The target was a GntR family transcriptional regulator from Streptococcus.

Target sequence: MEAKERMISNPRYQRVAIGIAQRIADGKYQVGEKIKSRSTLASNFNVSPETARKAINVLDDLDIVRVKPGSGVVVTSREKAQEFLEQFETTTVLKSTKNDLNQSISRQKQELEKMSKLLDQFLSQSSLMHKKFPFEPFELVLDQRSPNINKSISELNFWHQTGATIIALKHQEELLLSPGPYATLQSGDTIYFIGDELAFSRVKNFFESP

Starting minibinder sequence: SEERLMALFALLGSLLRKIERNAPRSSPETVARKREQVARGFERLFRENGDEAERAFRRLARRAS

Modelled complex:
């Protein structure tokens, strides 16, 4: 799976890996045969030596070749080369869609690592988790009787009416940060807003009073 | 603005505190899903606002009491 993830994220060395595997499957490289240097392969495939190295590392991870430091690359299995190629042949019809999915998976993995780091940064302030932060926003749940529901923030002229700024809303358990002026406020939504000390009462009256 | 970002970070912190307070009574799947929502919020704020978000987060952390 890890080798496939690297292939998904970098189609350039994917083409090189497929080309080498095809030569193995066709018998142009025999099992036990030492493949030419990475620089020769890079030239043959019109790629950088680094791209050729990455492609060889993928084939090594799949047990199609074996990389020996200083000794080069030796073919280990024709059958695994054929299995590798068959996997790509069965998905060639969906190749463009698969490439997009592979890129999305790679970005998700990077985002998960960043999210974990950011959450760790926040949790490292564990004493702060038991205390209120300054500037915590007010919140109000809108019910179906609110006179100003089912209108956008812009249609309500919200800031001029209340002096408050909506910074987030929660709709059906989904949190939307920094909603734009066309976002609509619906029954059951929770709005999160900031303003001066009168802002909460103004917003409450705005949604509760006729 | 830096004040708006501080309020958004404070909101995310408040939501995270609620999640952790309720975790013993919630399924692991529910807790994981809600933590992910908060983490995506943090990631979005840092991604979209760069150094301003980092300054706002640090300023908020210093002011917490």
């Amino acid at each position: 799976m890890e080798a496939k993830e690297r292939m998904i994220s970098n189609p350039r060395y994917q083409r090189v890996a497929i080309g080498i595997a095809q030569r193995i499957a066709d018998g142009k490289y025999q099992v036990g045969e030492k493949i030419k240097s990475r620089s020769t392969l890079a030239s043959n495939f019109n790629v950088s030596p680094e791209t050729a190295r990455k492609a060889i590392n993928v084939l090594d991870d799949l047990d199609i070749v074996r990389v020996k430091p200083g000794s080069g690359v030796v073919v280990t299995s024709r059958e695994k080369a054929q299995e590798f190629l068959e996997q790509f042949e069965t998905t060639t019809v969906l190749k463009s869609t698969k490439n997009d999915l592979n890129q999305s998976i790679s970005r998700q993995k990077q985002e998960l690592e960043k999210m974990s780091k950011l959450l760790d940064q926040f949790l490292s302030q564990s004493s702060l988790m038991h205390k209120k932060f300054p500037f915590e926003p007010f919140e109000l749940v809108l019910d179906q009787r609110s006179p100003n529901i089912n209108k956008s923030i812009s249609e309500l002229n919200f800031w001029h009416q209340t002096g408050a700024t909506i910074i987030a809303l929660k709709h059906q358990e989904e949190l939307l940060l920094s909603p734009g002026p066309y976002a609509t406020l619906q029954s059951g939504d929770t709005i999160y807003f900031i303003g001066d000390e009168l802002a909460f009462s103004r917003v409450k009256n705005f949604f509760e009073s006729p | 603005s830096e004040e708006r970002l501080m309020a958004l970070f404070a909101l995310l912190g408040s939501l995270l505190r609620k999640i952790e307070r309720n975790a013993p009574r919630s399924s692991p799947e529910t807790v994981a899903r809600k933590r992910e929502q908060v983490a995506r919020g943090f990631e979005r704020l840092f991604r979209e606002n760069g150094d301003e978000a980092e300054r706002a987060f640090r300023r908020l952390a210093r002011r917490a009491s």

All structures and effects on binding described here were computed, not measured in an experiment.

The first mutant, S65->D, altered the binder's C-terminal residue, which had no consistent contact with the target. The mutation was computed to be neutral, and the starting design remained the running best. D65 lay against target K131, but this contact at the end of the chain apparently added little.

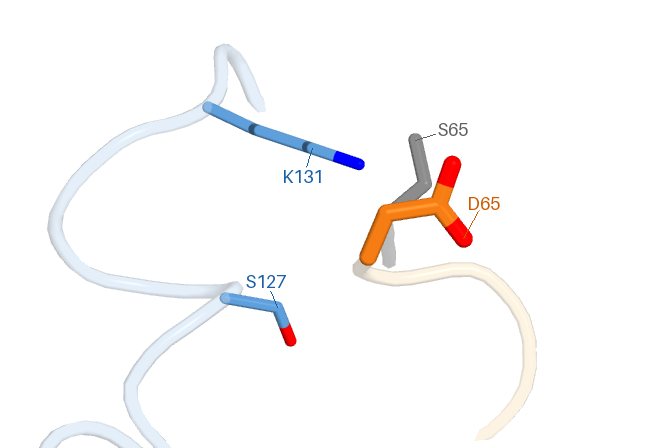
S65->D near target S127 and K131, with the old side chain in gray, the new one in orange and the target's residues in blue. Here and below, any dashes link polar atoms that lie close in one sampled model; the discussion ignores those that don't recur across predictions.

S14->D replaced a serine in the binder's first helix that only grazed target E136. This was computed to be strongly unfavorable, and no reliable pose was obtained. A carboxylate here would sit close to that of E136, so charge repulsion was a likely cause.

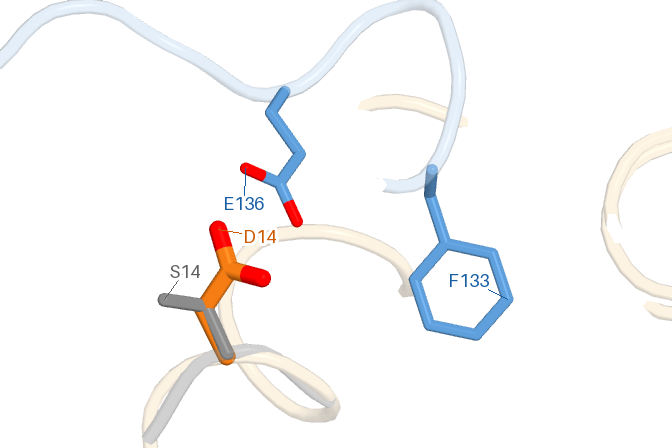
S14->D with target F133 and E136.

One turn along the helix, K18->R changed a lysine that formed a salt bridge with target E139. The computed effect was favorable, and the mutant became the running best. Arginine made the same salt bridge, so the contacts alone did not explain the gain. Its longer reach and broad guanidinium group may have suited this acidic patch better.

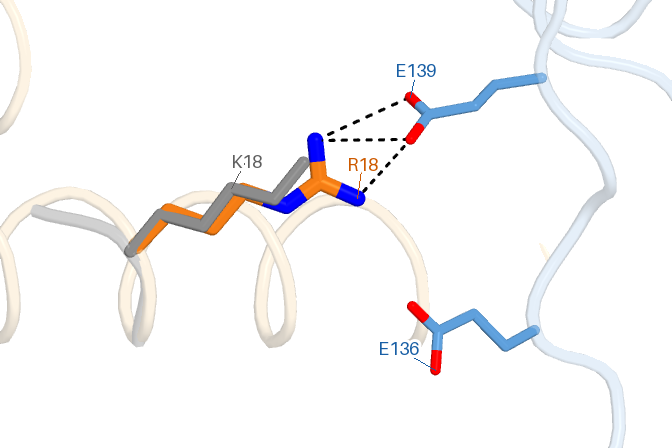
K18->R beside target E136 and E139.

L8->Q + R21->D altered two positions in the first helix. L8 rested on target I167 and L177, while R21 had no regular partner. The pair was computed to be favorable, and both mutations joined K18->R in the running best. Q8 still packed against I167 and added hydrogen bonds to its backbone and to target S178, whereas D21 stayed clear of the target. Elsewhere, binder R18 gained a salt bridge with target E136, and binder Q37 lost its packing on target L175. An amide able to bond to an exposed strand backbone was a plausible source of the gain, although neither mutation was tested alone.

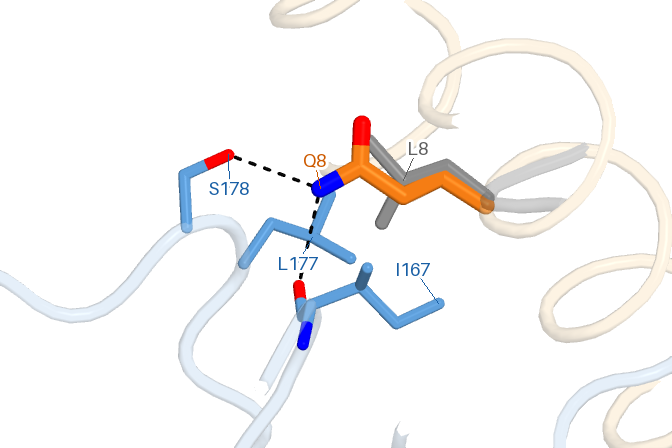
L8->Q among target I167, L177 and S178.

R18->K restored the original lysine at a position that now paired with both target E136 and E139. The reversion was computed to be unfavorable. K18 retained only the bridge to E139, which supported the idea that arginine engaged this acidic patch more fully.

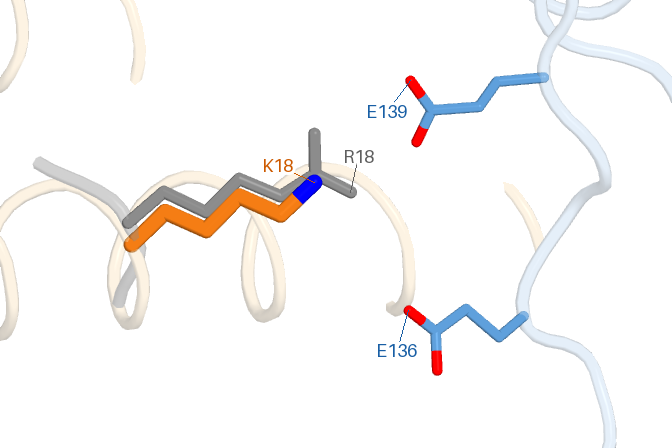
R18->K next to target E136 and E139.

In F9->W + A64->N, the first-helix phenylalanine had marginal contact with target F122, and the alanine near the C-terminus brushed target L128 and P134. A strongly unfavorable effect was computed. The binder shifted, leaving W9 without a lasting contact and N64 only loosely against target Q125, M129, F133 and P134. Binder L16 came away from target L119 and L123, and binder F42 from target F122. Either enlarged side chain could have displaced the binder from the hydrophobic face of the target helix.

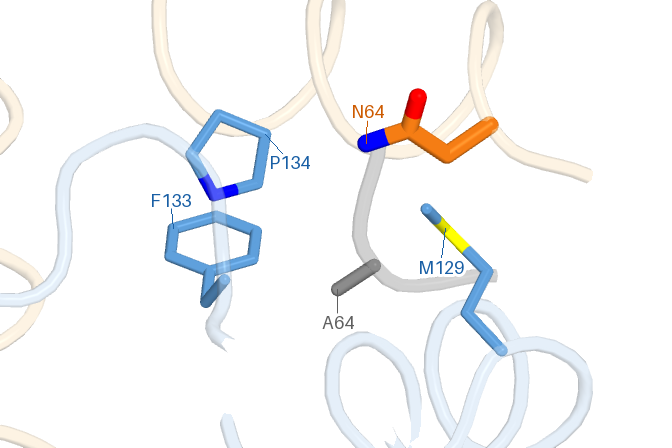
A64->N with target M129, F133 and P134.

R35->F + L45->S changed the binder's second helix, where R35 lay at the fringe of target L119 and L45 packed against target L177. This combination was computed to be highly unfavorable. Neither new residue held a target contact, and binder L15 and L60 lost their packing on target L175 and P134, respectively. New contacts from binder Q8 to target L177, R33 to E173 and L60 to F122 did not compensate. Removing the leucine's hydrophobic cover from L177 may have been costly, but F35 could also have contributed.

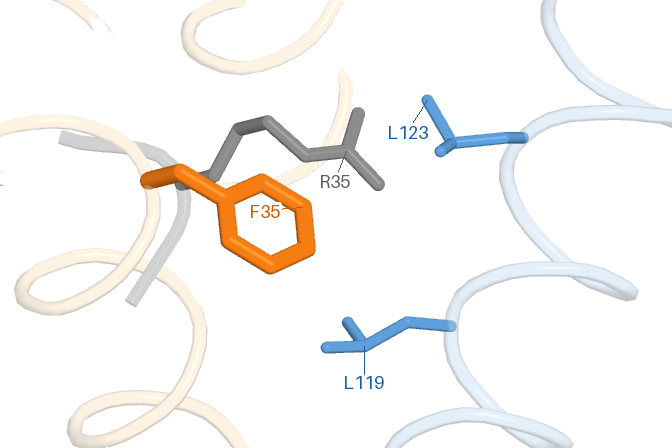
R35->F near target L119 and L123.

The same helix carried K34->R + E43->L. K34 scarcely reached target E173, and E43 rested on target M115 close to the like charge of target E111. The computed outcome was essentially unchanged, so neither mutation was kept. R34 formed a salt bridge with E173, and L43 preserved the M115 contact without the charge conflict. Binder R35 also paired with target D120 and binder E36 met target L112, but binder E20 came close to the negative charge of D120. These changes may have offset one another or mattered little.

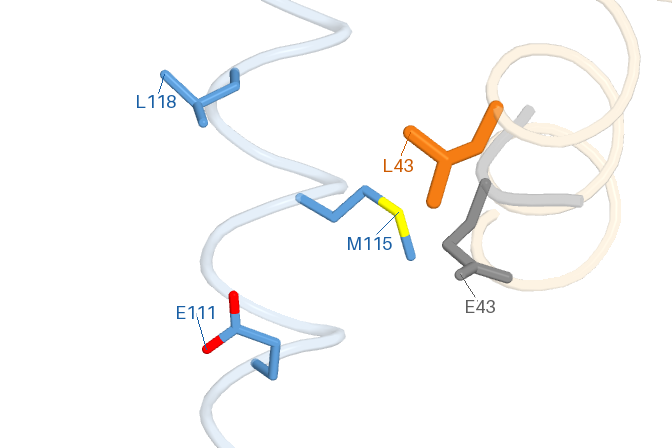
E43->L with target E111, M115 and L118.

L11->V + E43->K combined a shortening of the first-helix leucine that sat on target P137 and Y192 with a charge reversal at the glutamate beside target E111 and M115. The mutant was computed to be strongly unfavorable and yielded no dependable pose. Position 43 had accepted leucine, and lysine should complement E111, so suspicion fell mainly on V11. Valine has less reach than leucine and is less suited to a helix.

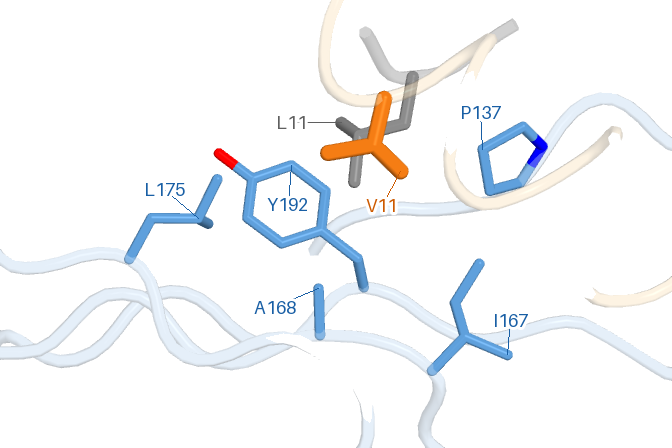
L11->V among target P137, I167, A168, L175 and Y192.

F42->L + F57->L replaced phenylalanines in the second and third helices, both of which packed against target F122. The exchange was computed to be about neutral and was not retained. L42 settled on target M115 and L119, while L57 had no persistent contact. Binder A61 took up packing on F122, and binder A39 reached target L112. This hydrophobic surface seemed able to accept a rearranged set of nonpolar partners.

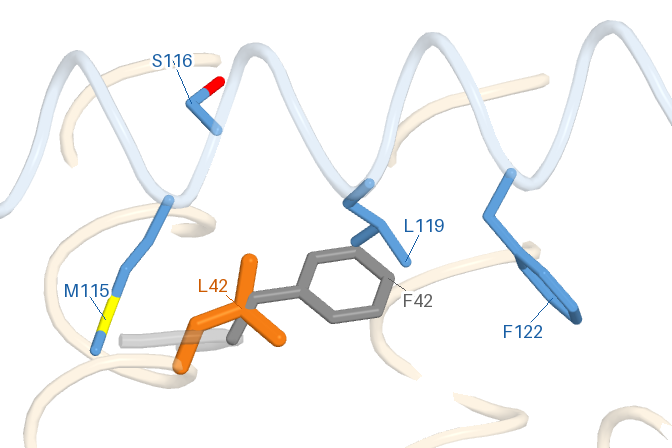
F42->L with target M115, S116, L119 and F122.

L11->Q + F57->N introduced amides in place of the leucine on target P137 and Y192 and the phenylalanine on target F122. The computed effect was severely unfavorable, with no trustworthy placement of the binder. Polar groups at these nonpolar sites would probably shed water without finding hydrogen-bond partners. Both mutants that replaced L11 had lost a defined pose, suggesting that the leucine mattered, although each carried a second mutation.

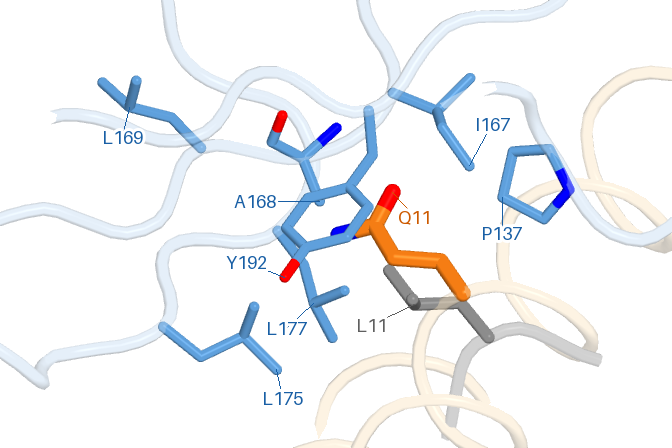
L11->Q with target P137, I167, L175 and Y192 among the surrounding residues.

R18->S shortened the arginine that bridged to target E136 and E139. This mutation was computed to be unfavorable. S18 made no sustained target contact, and binder S14 lost a hydrogen bond to E136, although binder A10 now touched that glutamate. Together with the lysine mutant, this pointed to a preference for a long, positively charged side chain, with arginine the best of those tried.

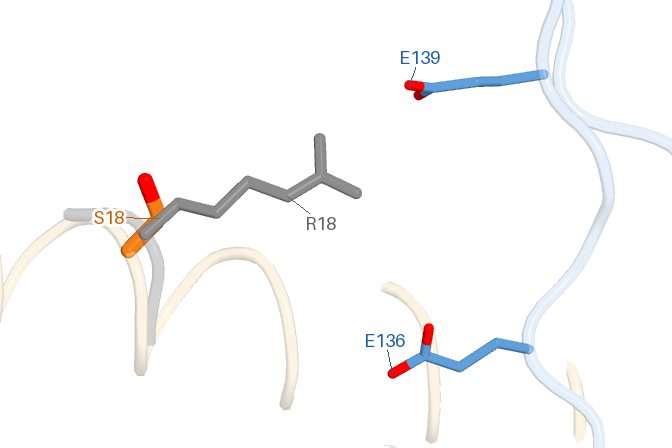
R18->S near target E136 and E139.

In A7->I + R35->D, the first-helix alanine lightly contacted target F135, P137, I167 and I194, and the arginine skimmed target L119. The pair was computed to be very unfavorable, and its pose could not be assigned with confidence. A7 appeared closely enclosed, so a branched side chain may not have fitted. D35 could also have been repelled by target D120, with which R35 had paired in an earlier mutant.

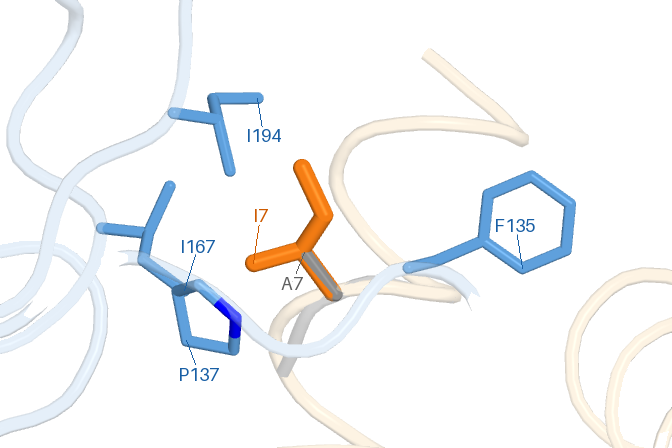
A7->I among target F135, P137, I167 and I194.

L45->I + F57->S changed the binder residues lying on target L177 and F122, respectively. An unfavorable effect was computed. Both new side chains kept those partners, and binder F9 also packed against F122, so no lost contact accounted for the result. Serine offers far less nonpolar surface than phenylalanine, and isoleucine differs in shape from leucine. Either could have loosened the interface or the binder's own core.

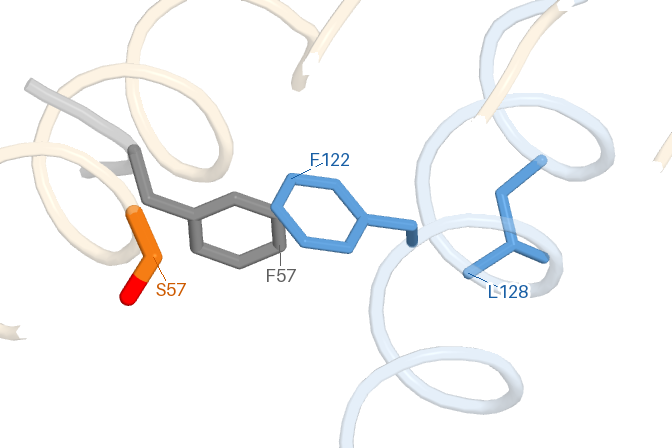
F57->S with target F122 and L128.

S14->I + A39->W placed larger hydrophobic residues at the serine that hydrogen-bonded to target E136 and the second-helix alanine that lay on target M115. Little net change was computed, and the running best stood. I14 packed against target F133 and E136, and W39 against target L119, while binder R18 lost its bridge to E136. Added packing may have balanced the lost polar interactions. Position 14 evidently had room for a larger residue, consistent with charge having been the problem for aspartate.

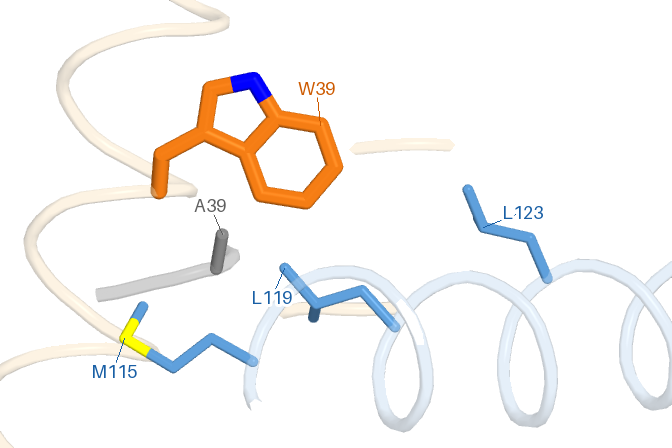
A39->W with target M115, L119 and L123.

Q8->V + L16->F altered the first helix at the glutamine bonded to target S178 and the I167 backbone, and at the leucine resting on target L119, F122 and L123. These mutations were computed to be strongly unfavorable. V8 packed against target I167 and L177 without the hydrogen bonds, and F16 retained only L123. Binder L12 gained contact with L177, but binder L45 lost it, and the contacts of binder R18 with target E136 and binder L60 with target P134 disappeared. The loss of polar anchoring and a poorly fitting ring were both plausible causes.

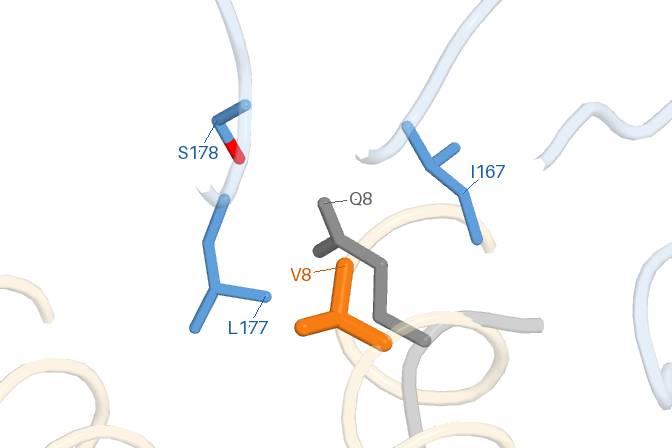
Q8->V beside target I167, L177 and S178.

G13->F + S14->R changed adjacent first-helix residues. G13 made only slight contact with target F122 and F133, and S14 hydrogen-bonded to target E136. The mutant was computed to be favorable and became the running best. F13 lay against target L123, L128, M129 and F133, apparently filling hydrophobic space that glycine had left empty. R14 formed salt bridges with target E136 and E139 and a hydrogen bond to the target's P137 backbone. Binder L16 and E20 gained packing on M129, and binder R17 paired with E136, while binder R18 gave up E136 and binder L60 left target P134. Both new side chains matched their surroundings, but their contributions could not be separated.

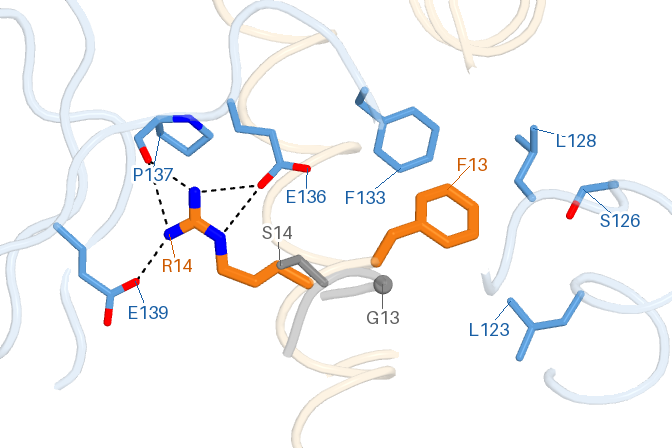
G13->F + S14->R with target L123, L128, F133, E136, P137 and E139.

This last mutant was the best design overall, carrying L8->Q + G13->F + S14->R + K18->R + R21->D. Its modelled interface was of high confidence, and its predicted binding was far more favorable than that of the starting design.

Final sequence: SEERLMAQFALLFRLLRRIEDNAPRSSPETVARKREQVARGFERLFRENGDEAERAFRRLARRAS

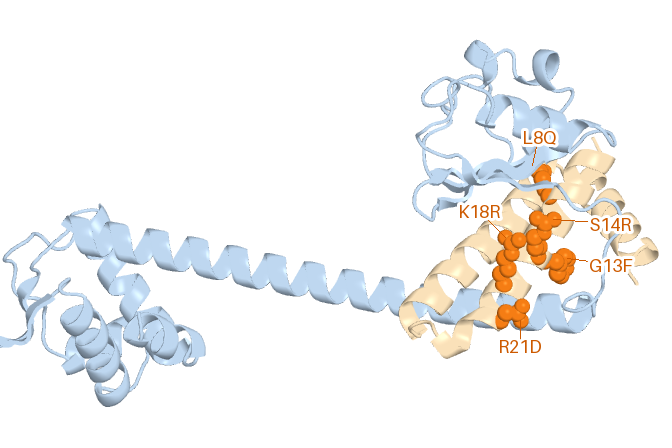
The final complex, with the target in pale blue, the binder in pale orange and side chains that differ from the start as orange spheres.

Overall, the predictions favored a binder whose first helix matched the target's hydrophobic, acidic and backbone sites in turn. The acidic patch at target E136 and E139 preferred arginine at binder position 18, the only gain isolated by single mutations, with R14 and R17 also engaging it in the best design. Evidence from paired mutations supported a large aromatic residue at position 13 against target L123, L128, M129 and F133, and glutamine at position 8 for the target's I167 backbone and S178. It also favored keeping binder L11 on target P137 and Y192, L16 on target L119 and L123, and L45 on target L177, with nonpolar residues at binder positions 42 and 57 near target F122.

The clearest features to avoid were a negative charge at binder position 14 and loss of the arginine at 18. Less certainly, the predictions argued against smaller or polar residues at 11, 45 and 57, added bulk at 7, 9, 16 and 64, and aspartate or phenylalanine at 35. Extra contacts from positions 34 and 65, or removal of the negative charge at 43, brought no computed benefit in the mutants tested.